User: The target is a START domain-containing protein from Agaricomycetes, possibly just one domain of it: MASEEEVNLVAAHAPHEKAIEAFNHVLHTIKHDLIKTRHDWDKHDPRTFLRVKDLSDAQLTHFSVENDLIEIRTGAVSYGTIILGKIRIPAVNDAEGQGFVHVRIHDPPNRGEEDVTFHSLHIAEAGLDADGHPHIWKAIQRADDPLAFFNI

The starting design is a 93-residue minibinder: GEKERRLRRLEDGRDFARFLLEELARLRERHRGDPEFERLYNEAMALFREYVEAVREFARIRDLEEARRRFREIERTLQRLFDVIYRVFKLID

Where do they meet?

Model: The binder's first and third helices lie against a mostly helical site. It includes the target's H25, H28, K31, H32 and I35, a second stretch with D57, A58, T61 and H62, and a loop carrying D115. Structures and binding changes alike come from a prediction model's assessment of each variant's interface, not from measurement.

User: What does F16S do to the binder?

Model: F16, on the first helix, rests against the target's K31, H32 and I35. Serine is expected to reduce affinity sharply, and the binder can no longer be placed reliably. A small polar side chain probably cannot cover the nonpolar parts of those residues.

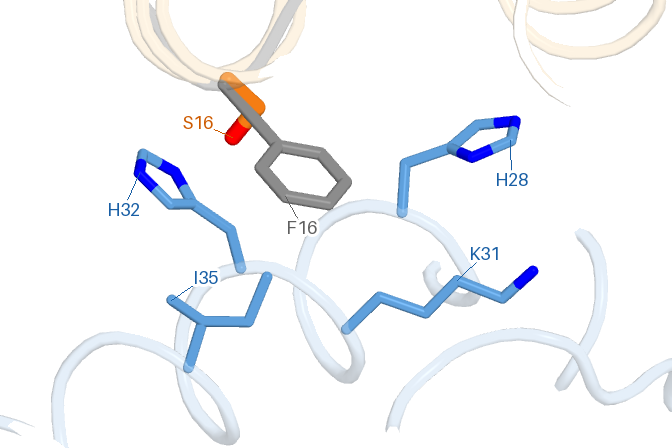
F16S is laid onto the parent's pose near target H28, K31, H32 and I35, with the old side chain gray, the new one orange and target residues blue. These views use one predicted model apiece and draw its polar contacts as dashes; the discussion ignores those that don't recur across predictions.

User: What about E75D?

Model: E75, on the third helix, only grazes the target's H25. Predicted affinity is about the same, so the parent sequence stays. Aspartate makes no lasting contact, suggesting that this position contributes little.

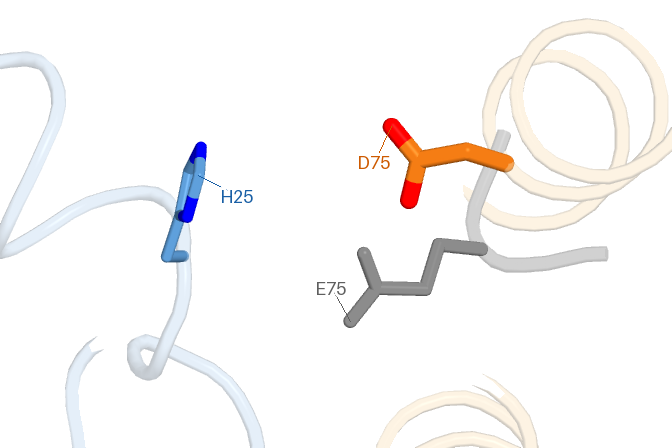
E75D is shown with target H25.

User: And E23A, F71Y and F82R together?

Model: E23 has no steady partner, while F71 contacts the target's D115 and F82 its H28. The combination is expected to hurt badly and yields no dependable binding arrangement. Replacing the aromatic ring against H28 with a charged group is a plausible cause, but this design cannot separate the substitutions.

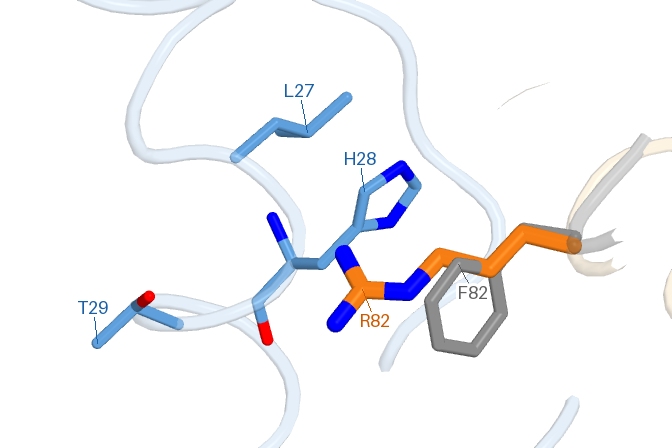
F82R is laid onto the parent's pose near target L27, H28 and T29.

User: How does Y86I fare?

Model: Y86, on the third helix, lies against the target's T61 and H62 and hydrogen-bonds to T61. Predicted affinity is far lower, and the binder's placement becomes uncertain. Isoleucine lacks tyrosine's reach, ring and hydroxyl, any of which may matter here.

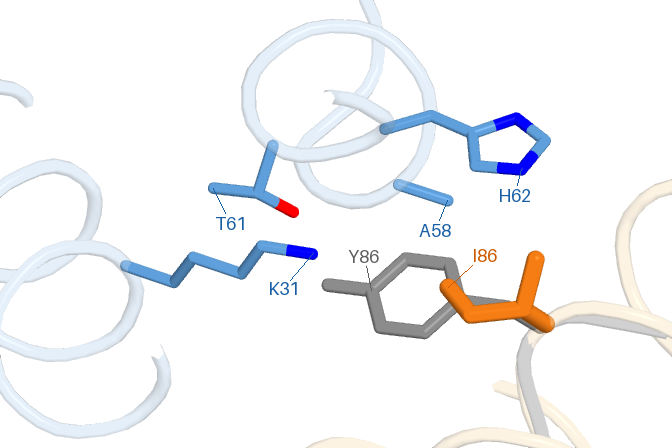
Y86I is laid onto the parent's pose near target K31, A58, T61 and H62.

User: What happens with E2W and Q79N?

Model: E2, at the start of the first helix, brushes the target's E113, and Q79, on the third, brushes its H28. The pair is expected to enhance affinity, making this design the parent sequence.

W2 still only skims E113, and N79 has no stable contact, so the substituted residues explain little directly. Elsewhere, binder F16 gains contacts with target H28 and T61, and binder E23 reaches target D57, while the binder's R9 loses its hydrogen bonds to the target backbone. A subtle reseating may be responsible.

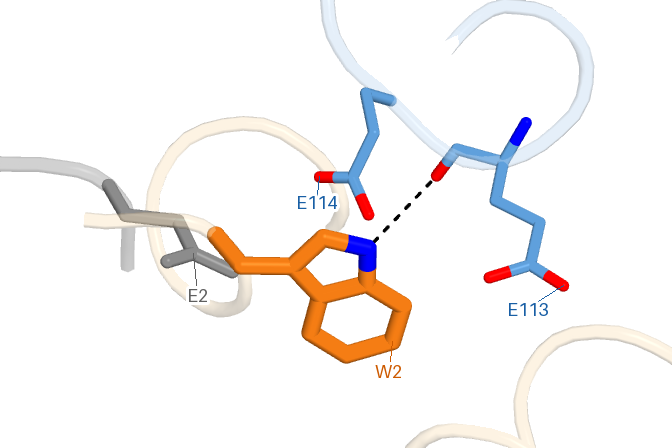
E2W is shown with target E113 and E114.

User: What does F19R do on that background?

Model: F19, on the first helix, touches the target's I35 and D57. Arginine is expected to help and is carried forward. It keeps I35 but leaves D57, so a salt bridge there is not the evident reason. Meanwhile, binder L20 settles against target D57 and A58, and binder D12 hydrogen-bonds to target H32. The benefit may come through these neighbors.

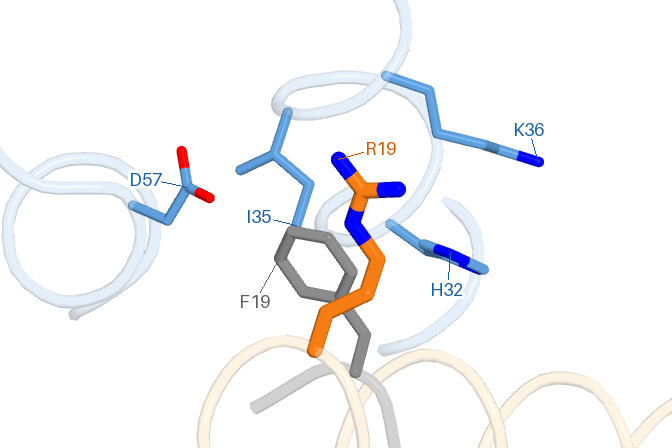
F19R is shown with target H32, I35, K36 and D57.

User: And F16L?

Model: F16 now contacts the target's K31, H32, I35 and T61. Predicted affinity is higher with leucine, which joins the parent sequence. L16 sits against target H28, K31 and H32, while binder R5 gains contacts with target E114 and D115, and binder D12 moves its hydrogen bond to target T29. Unlike serine, leucine preserves a hydrophobic surface, and its shape probably fits this helix better than the ring does.

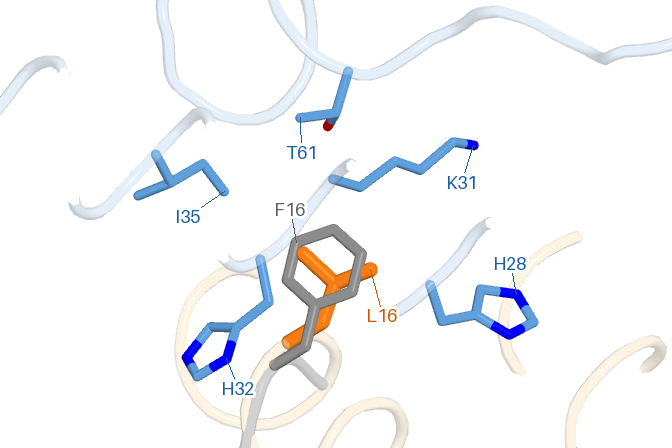
F16L is shown with target H28, K31, H32, I35 and T61.

User: What about D12I?

Model: D12, a helical turn from L16, touches the target's T29 and hydrogen-bonds to it. The substitution is expected to enhance affinity and is kept. I12 lies against target T29 and H32, and farther along, binder E23 contacts target D57 and hydrogen-bonds to the backbone of A58. Covering threonine's methyl group and histidine's ring may be worth more than a hydrogen bond that requires partly stripping water from a charge.

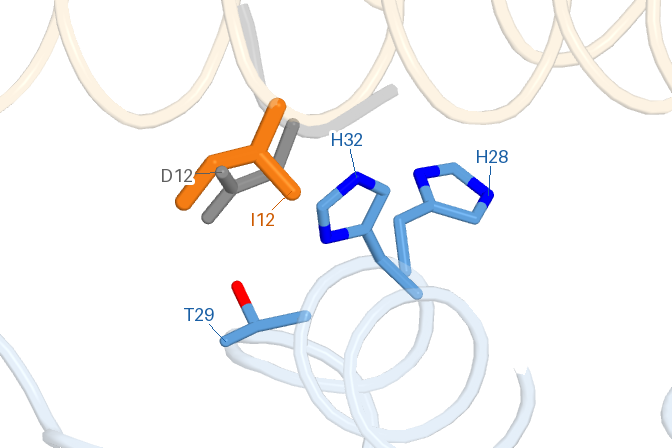
D12I is shown with target H28, T29 and H32.

User: What if R19F puts the phenylalanine back?

Model: R19 rests on the target's I35. Predicted affinity is essentially unchanged, so arginine stays. Phenylalanine reaches target H32, I35 and K36, yet the broader contact brings no gain. Arginine's earlier advantage apparently depends on the surrounding sequence.

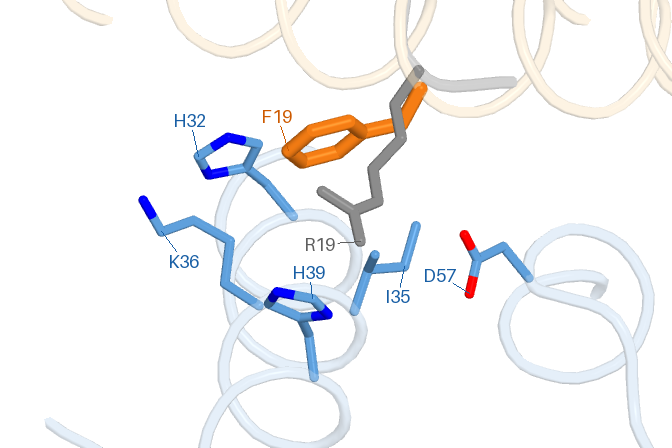
R19F is shown with target H32, I35, K36, H39 and D57.

User: How about I12L, D15T and F89Y?

Model: I12 contacts the target's T29 and H32, D15 grazes H32, and F89, on the third helix, meets the target's A58. Together the substitutions are expected to hurt, and they are dropped. Each new residue keeps its predecessor's partners, but binder L16 loses target H32. Disturbed packing around that histidine may explain the result, though no single substitution can be blamed.

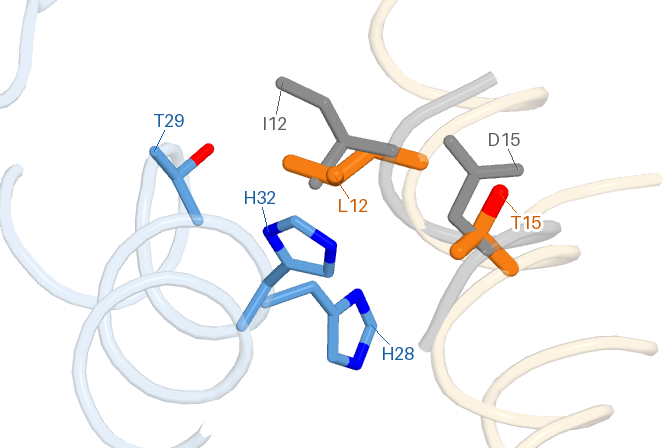
I12L and D15T are shown with target H28, T29 and H32.

User: And R19K?

Model: R19 still leans on the target's I35. Lysine is expected to make little difference and is not adopted. It also touches I35, which suggests that several side chains with enough hydrocarbon can serve here.

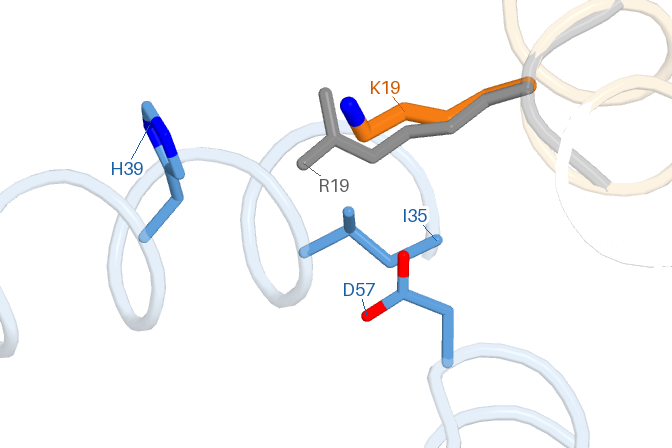
R19K is shown with target I35, H39 and D57.

User: What do R6H and E23H do?

Model: These sit toward opposite ends of the first helix's contact surface. R6 forms a salt bridge with the target's D115. E23 lies against the target's S56 and D57 and hydrogen-bonds to the backbone of D57 and A58, despite D57's nearby negative charge.

Predicted affinity is much lower. The binder shifts, H6 makes a hydrogen bond to D115 in place of the salt bridge, and H23 merely brushes S56. Shorter, mostly neutral histidines probably weaken both attachments, in unknown proportions.

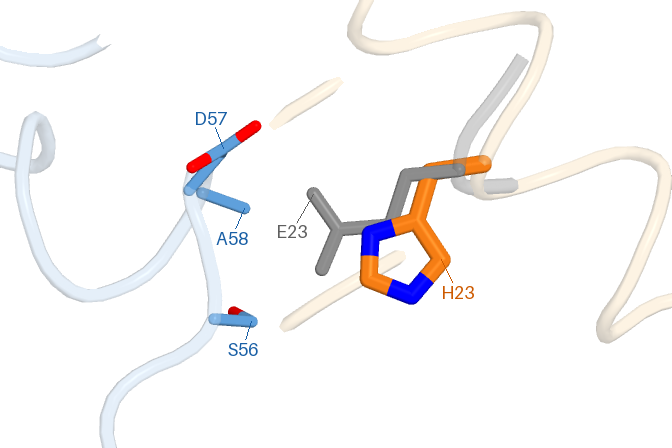
E23H is shown with target S56, D57 and A58.

User: What about L20A?

Model: L20, on the first helix, covers part of the target's D57 and A58. Alanine is expected to reduce affinity greatly. It makes no sustained contact, and binder E23 loses its hold on D57. Leucine likely both fills this space and steadies the neighboring polar contacts.

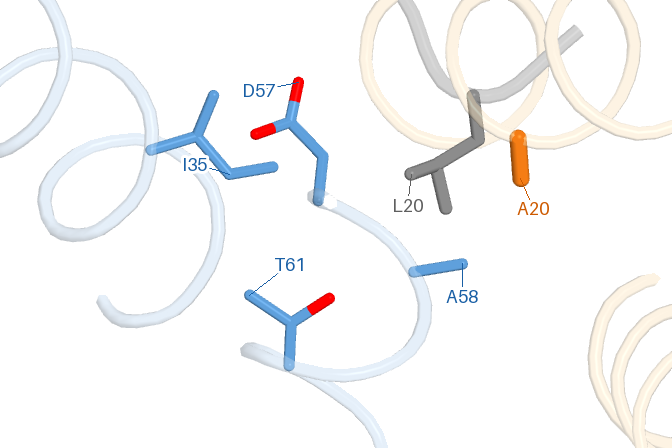
L20A is shown with target I35, D57, A58 and T61.

User: And L16I?

Model: L16 nestles against the target's H28, K31 and H32. Isoleucine is expected to hurt severely. It touches the same residues, but binder E23 loses its backbone hydrogen bonds to target D57 and A58. Branching closer to the backbone may alter how the helix sits, with effects two turns away.

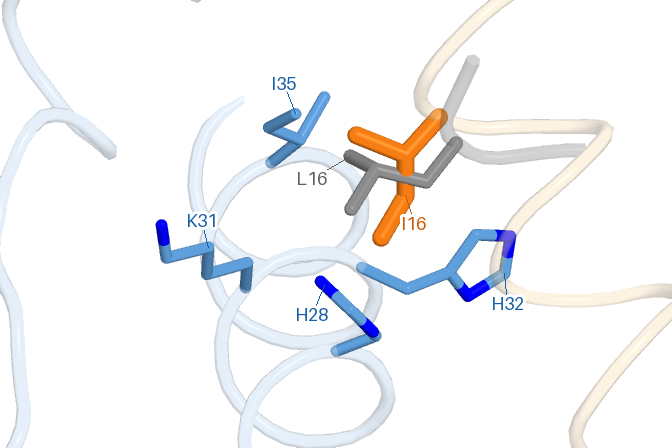
L16I is shown with target H28, K31, H32 and I35.

User: How does a design with D15E, F89A and D93L fare?

Model: D15 skims the target's H32, F89 rests on its A58, and D93, at the binder's C-terminus, just reaches its Q59. Predicted affinity is higher, and all three enter the parent sequence. E15 now lies against H32 and L93 against Q59, while A89 retains only a glancing contact with A58. Glutamate's extra reach and leucine's nonpolar surface may outweigh the lost ring, although their contributions are not isolated.

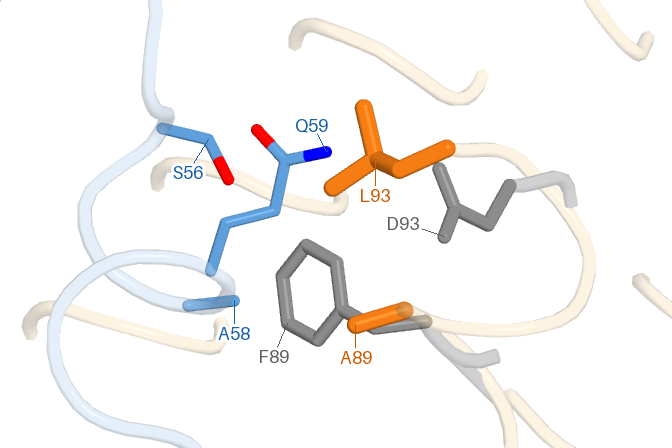
D93L and F89A are shown with target S56, A58 and Q59.

User: What about R19S with E23N?

Model: In this parent sequence, R19 only grazes the target's H32 and I35, while E23 contacts its S56 and D57 and hydrogen-bonds to the backbone of D57 and A58. The pair is expected to reduce affinity and is not kept. S19 and N23 make only faint contacts, and binder E15 loses target H32. Asparagine may be too short to preserve the hydrogen bonds, but serine could contribute too.

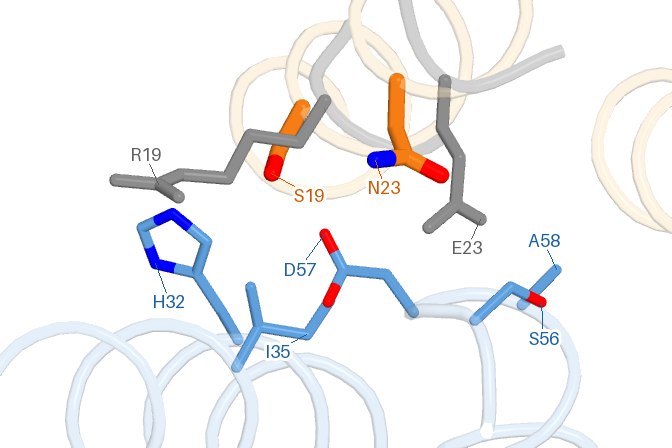
E23N and R19S are shown with target H32, I35, S56, D57 and A58.

User: And L16I with L20S?

Model: L16 meets the target's H28, K31 and H32, and L20 its D57 and A58. Predicted affinity is far lower. The binder shifts, I16 loses H28, and S20 hardly reaches A58. Binder I12 and E15 also lose target T29 and H32, respectively. This fits the separate L16I and L20A results, suggesting that both leucines help seat the helix.

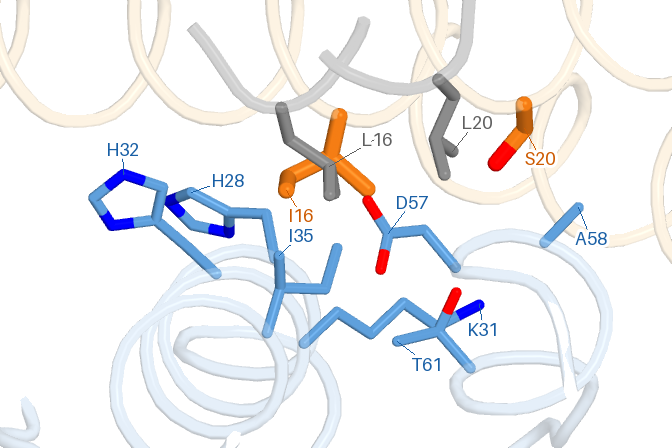
L16I and L20S are shown with target H28, K31, H32, I35, D57, A58 and T61.

User: Which design comes out best overall?

Model: The one carrying E2W, D12I, D15E, F16L, F19R, Q79N, F89A and D93L, whose predicted affinity is much higher than the starting design's.

Its sequence is: GWKERRLRRLEIGRELARRLLEELARLRERHRGDPEFERLYNEAMALFREYVEAVREFARIRDLEEARRRFREIERTLNRLFDVIYRVAKLIL

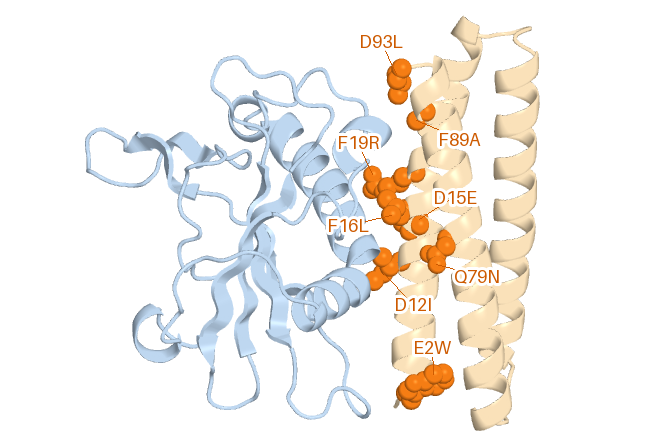
The whole final complex is shown with the target pale blue, the binder pale orange and side chains that differ from the start as orange spheres.

User: So what does this target want from a binder?

Model: The predictions favor a hydrophobic stripe on the binder's first helix: I12 against target T29 and H32, L16 against H28, K31 and H32, and L20 against D57 and A58. Charged residues flank it, with binder R5 and R6 forming salt bridges to target D115, and binder E23 reaching the target backbone at D57 and A58.

On the third helix, they favor keeping Y86 against target T61 and H62, and probably hydrophobic L78 and F82 against target H28. Binder E15 and L93 add contacts with target H32 and Q59, while position 19 accepts arginine, lysine or phenylalanine about equally once I12 and L16 are present.

In the binder, the predictions argue against serine or isoleucine at 16, a small residue at 20 and isoleucine at 86. Replacing R6, E23 or F82 also looks risky, though that evidence comes only from combined substitutions.